# Substitutions in a nanobody against tetracenomycin F2 cyclase

The target, tetracenomycin F2 cyclase: MSRLLVVSRIVPGAQGRVAQIFAESDATELPRLTGVRHRSLYYLHDLCVHLMETVAVDPDAAAEVRDNPLYQQVNERLSAHTSPYLPTWRSPRDAVAGCFYSWDAAELPVPRRIC

The starting nanobody, numbered sequentially along its chain: EVQLVESGGGVVQPGGSLRLSCAASGFTFSLYIMYWYRQAAGIERELIASIFPDGSTYYVDSVKGRFTISRDNSENTMYLQMNSLRAEDTGLYYCARERYFHFDILDFDDDDSFYWGQGTLVTVSS

The structures were modelled, so every binding effect is a prediction rather than a measurement.

Round 1. Y35M, F108Y, S113Q and F114L went in together. Binder Tyr35 had grazed target Pro84, Pro87 and Trp89, and Phe108 had lain against target Arg66, Tyr71 and Pro92. Ser113 and Phe114 had covered the target's Trp89–Ser91 loop, the serine hydrogen-bonding to its backbone. Introducing all four sharply lowered predicted affinity, and the starting design remained the template. No reliable pose emerged, leaving the cause unclear.

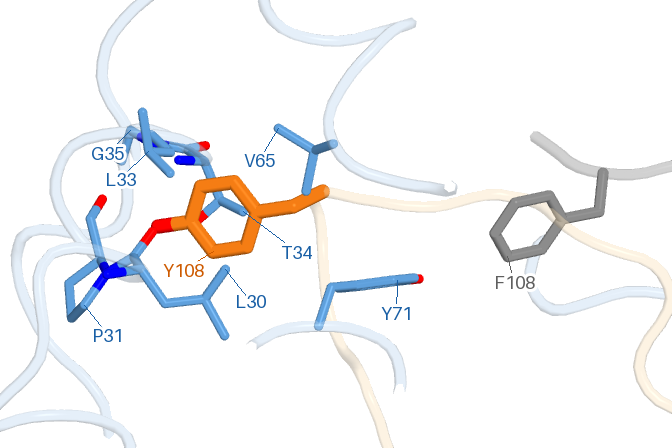
F108Y laid onto the earlier pose near target Leu33, Val65 and Tyr71, with the old side chain gray, the new one orange and target residues blue. Here and below, any dashes link polar atoms that lie close in one sampled model; a bond that most other predictions lack is treated as absent in the text.

Round 2. L31N changed a CDR1 leucine that had brushed target Ala80, and F52Y a CDR2 ring that had rested on target Arg9 and Pro87. The takeaway was that predicted binding improved, and this became the template. Asn31 settled against target Ser79 and Ala80, while Tyr52 kept the ring contacts and hydrogen-bonded to the backbone of target Pro84 and Tyr85. The added hydroxyl plausibly satisfied exposed backbone groups, though neither substitution was tested alone.

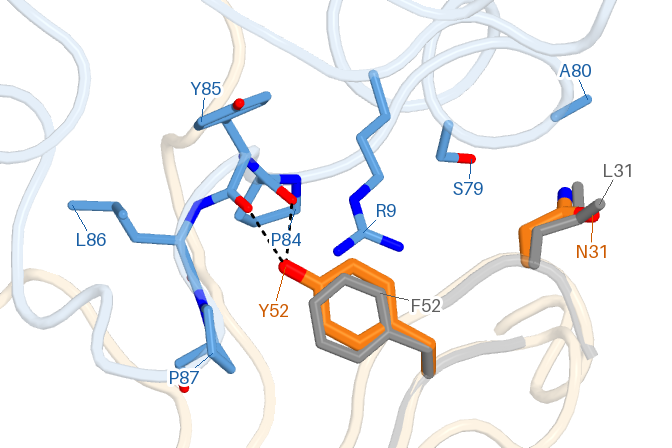
F52Y and L31N near target Arg9, Ala80 and Pro84, with the old binder laid onto the new pose.

Round 3. F101V replaced a CDR3 ring that had touched target Ser8, Thr82, Ser83, Pro84 and Trp89. With valine in place, predicted affinity fell, so Phe101 stayed. Val101 reached only the last three of those residues, and binder His102 lost its hold on target Asn75. Valine was probably too short to fill the space.

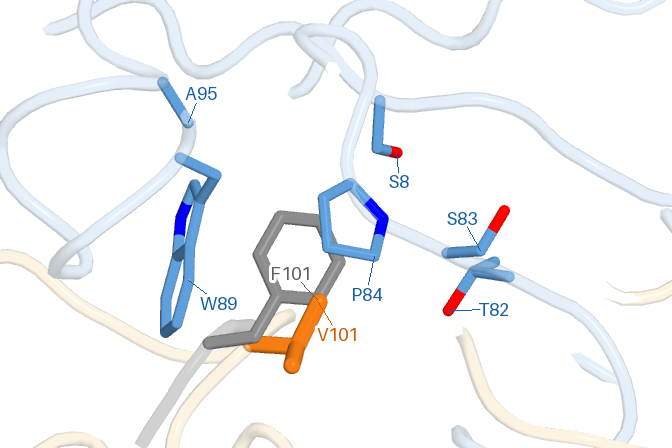
F101V beside target Ser8, Thr82, Pro84 and Trp89.

Round 4. Next came Y58G, F103S, D104F and D109N. Tyr58 had covered target Pro87 and Thr88, and Phe103 had sat among target Phe22, His50, Tyr71 and Val74. Asp104 had met target Pro92, while Asp109 had no steady partner. Introducing the set greatly lowered predicted affinity, and it was dropped. The variant could not be placed with confidence; removing two well-packed aromatic rings was a possible cause.

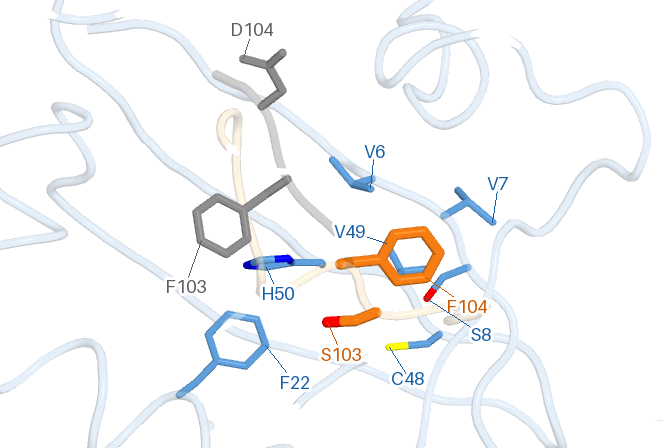
D104F and F103S laid onto the earlier pose near target Val6, Phe22 and His50.

Round 5. F114L alone altered a CDR3 residue that had leaned on target Trp89 and Arg90. Here predicted binding improved greatly, and the template took on Leu114. Leucine kept both partners, and binder Asp110 gained a backbone hydrogen bond with target Arg90. The smaller hydrophobe may have let the loops fit together more closely, although the contacts hardly explained so large a gain. Round 1 had therefore concealed a favorable substitution.

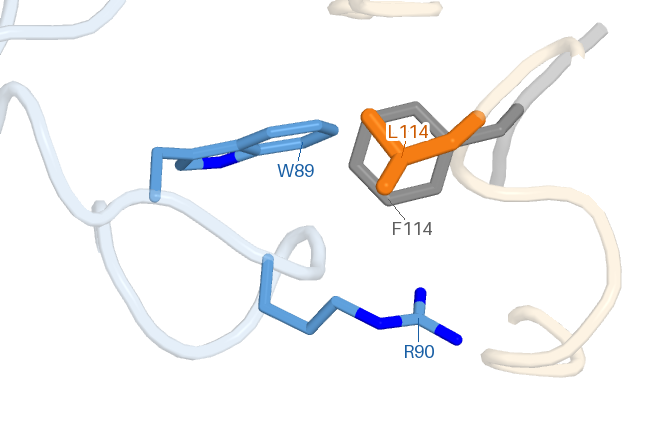
F114L against target Trp89 and Arg90.

Round 6. E98P, Y100W, D104G and L106P all fell in CDR3. Glu98 had pressed on target Trp89, which Tyr100 only skimmed; Asp104 had touched target Pro92, and Leu106 nothing consistently. When these went in, predicted affinity rose, and all were carried forward. Pro98 stayed on target Trp89, Trp100 spread over target Arg66, Tyr71 and Asn75, and Pro106 reached target Leu4 and Val96. Gly104 made little contact. The indole may have buried more helical surface while the prolines and glycine reshaped the loop, but their contributions could not be separated.

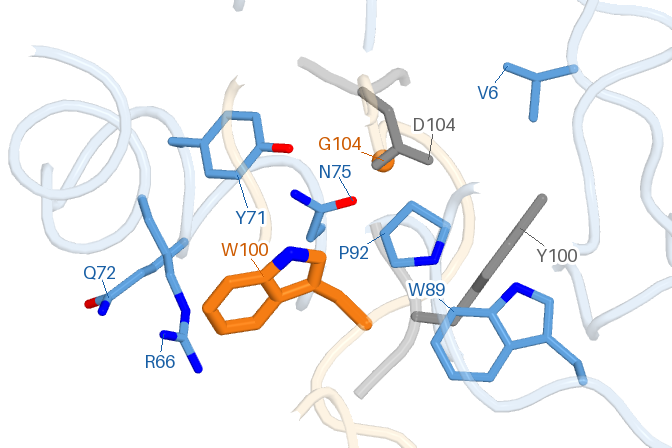
Y100W and D104G with target Arg66, Tyr71, Asn75 and Pro92.

Round 7. S50D and Y58V changed CDR2, where Ser50 had hydrogen-bonded to the backbone of target Pro87 and Tyr58 had covered target Pro87 and Thr88. Introducing the pair lowered predicted affinity steeply, and neither was kept. Both new side chains touched Pro87, but the hydrogen bond and the Thr88 contact vanished, as did the bond from binder Tyr52 to target Arg9. A charged aspartate cannot donate a hydrogen bond as serine does, and valine covers less than tyrosine; either could have mattered.

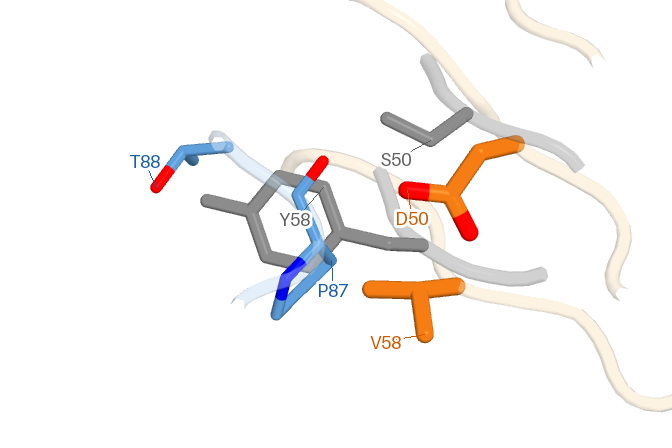
Y58V and S50D beside target Pro87 and Thr88.

Round 8. N31Y was paired with G104L. Asn31 had rested on target Ser79 and Ala80, and Gly104 had grazed target Val6, Tyr71 and Pro92. The upshot was that predicted binding held steady, leaving the template unchanged. Tyr31 kept the same partners and Leu104 made only glancing contact, so the extra bulk apparently found little to grip.

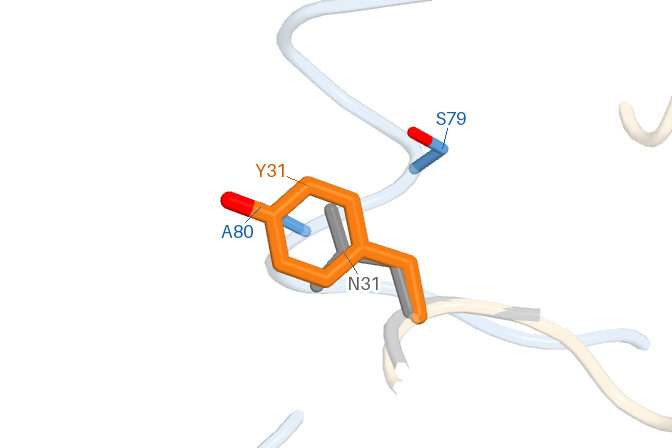
N31Y against target Ser79 and Ala80.

Round 9. Y52N came with D112T. Tyr52 had lain on target Arg9, Ser83 and Pro87, hydrogen-bonding to that arginine and the Pro84–Tyr85 backbone; Asp112 had brushed target Arg66. With both in place, predicted affinity fell a long way, and the template stood. Asn52 scarcely reached the target, while Thr112 hydrogen-bonded to Arg66. That new bond probably could not offset the lost ring and hydroxyl, though the substitutions were not separated.

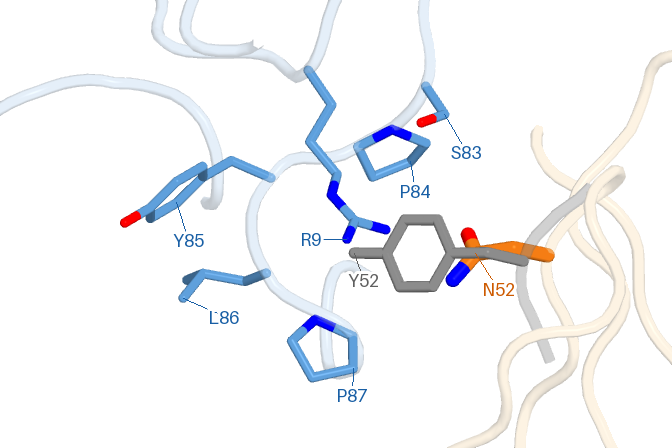
Y52N near target Arg9, Ser83, Pro84 and Tyr85.

Round 10. F101L, H102S, D107F and S113E were combined in CDR3. Phe101 had contacted target Thr82–Pro84 and Trp89, His102 target Leu78 and Thr82, and Ser113 target Ser91; Asp107 had no regular partner. Introducing them kept predicted affinity about level, and none was adopted. Leu101 shifted to target Ser79, and Ser102 made little contact. Meanwhile Phe107 found target Ala62, Ala63 and Val65, and Glu113 formed a salt bridge with target Arg66. Gains and losses may have cancelled.

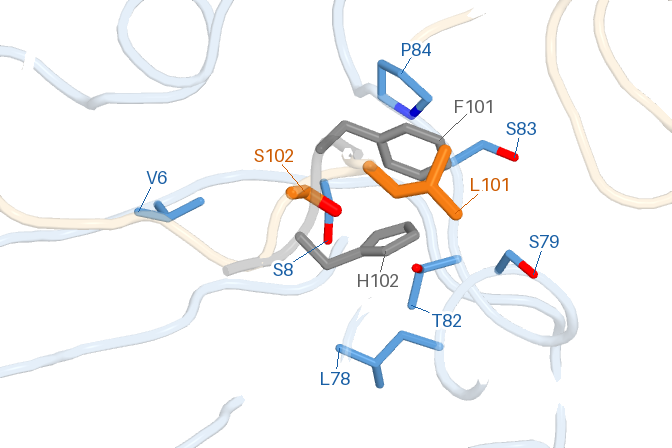
F101L and H102S near target Leu78, Ser79 and Thr82.

Round 11. H102D and F108L replaced a histidine hydrogen-bonded to target Thr82 and a ring lodged among target Thr34, Val57, Ala62 and Val65. On balance, predicted binding held steady, as did the template. Asp102 made only faint contacts and Leu108 moved to target Arg66. A new salt bridge from binder Asp107 to target Arg93 suggested that the loop compensated by rearranging.

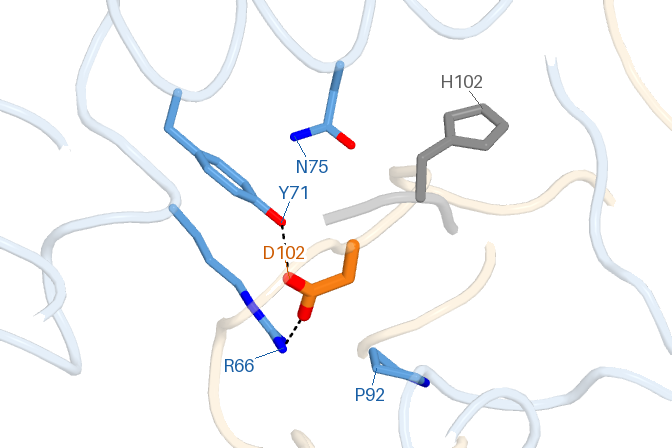
H102D near target Tyr71 and Asn75, with the old binder laid onto the new pose.

Round 12. Y52W accompanied H102D. Tyr52 had linked target Arg9 with the Pro84–Tyr85 backbone, and His102 had sat on target Leu78 and Thr82. When the pair went in, predicted affinity fell, and it was set aside. Trp52 still lay on target Arg9 and Pro87 but lacked the hydrogen bonds to Arg9 and Tyr85, while Asp102 moved to target Pro92. An indole may have been an imperfect stand-in for the phenol, though Y52W was not tested alone.

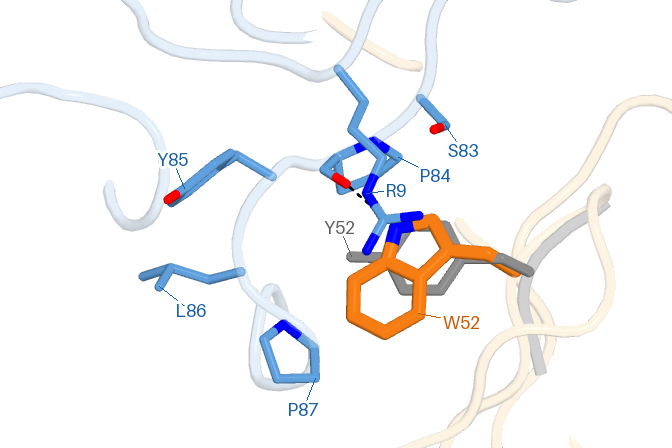
Y52W beside target Arg9, Pro84, Tyr85 and Pro87.

Round 13. Y52W and H102D were tried with I105L and P106L. In the template, Ile105 had touched target Thr34, and Pro106 target Leu4 and Val96. Introducing the four lowered predicted affinity, so the template stayed. Trp52 missed the same hydrogen bonds, and Asp102 only skimmed target Asn75. Leu105 added target Tyr71, while Leu106 exchanged the proline's partners for target Thr34. The new packing apparently did not repay the losses.

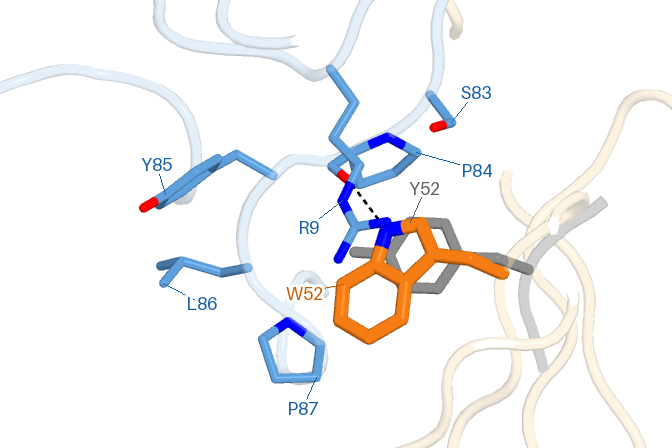
Y52W with target Arg9, Pro84, Leu86 and Pro87.

Round 14. D109T and S113T altered CDR3 residues that had rested on target Pro92 and Ser91, respectively. The takeaway was essentially unchanged predicted binding, and neither was retained. Thr109 had no lasting contact, whereas Thr113 hydrogen-bonded to target Arg90 and touched both Ser91 and Pro92. One position perhaps recovered what the other gave up.

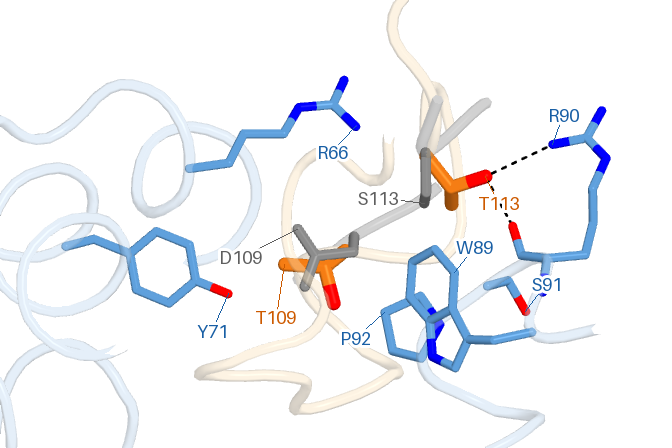
S113T and D109T near target Arg90, Ser91 and Pro92.

Round 15. H102D was joined by D111G. His102 had engaged target Leu78 and Thr82, and Asp111 had lightly touched target Arg90. With these in the binder, predicted affinity held, and the template was kept. Both new residues made only slight contact, but binder Asp109 and Asp112 gained salt bridges to target Arg66 and Arg90, respectively, possibly making up for the histidine.

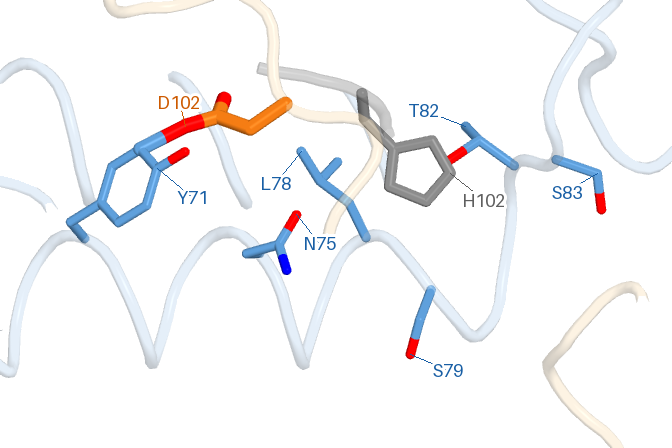
H102D near target Asn75, Leu78 and Thr82.

The best design was the round 6 template, carrying L31N, F52Y, E98P, Y100W, D104G, L106P and F114L. It had a confidently modelled interface and was predicted to bind far better than the start.

Its sequence: EVQLVESGGGVVQPGGSLRLSCAASGFTFSNYIMYWYRQAAGIERELIASIYPDGSTYYVDSVKGRFTISRDNSENTMYLQMNSLRAEDTGLYYCARPRWFHFGIPDFDDDDSLYWGQGTLVTVSS

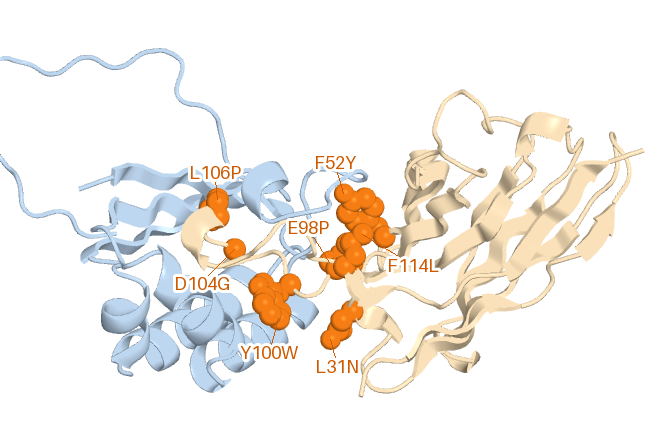
The whole final complex, with the target pale blue, the binder pale orange and side chains that differ from the start as orange spheres.

Overall, the predictions favored a binder that gripped the target's Thr82–Ser91 loop from both CDR2 and CDR3. In CDR2, that meant tyrosine at 52, supplying a ring and a hydroxyl, with a small hydrogen-bond donor at 50 and an aromatic at 58. In CDR3, the cleanest evidence supported phenylalanine over valine at 101 and leucine over phenylalanine at 114. The favored loop also set aromatic Trp100 and Phe103 against the target's helices, alongside prolines at 98 and 106.

Binder positions 31, 102, 104 and much of 107–113 tolerated change in some combinations, and extra salt bridges came with no clear predicted gain. The models argued against valine at 101, and against combinations that replaced Tyr52, put a charge at 50 or stripped the rings from 58 and 103.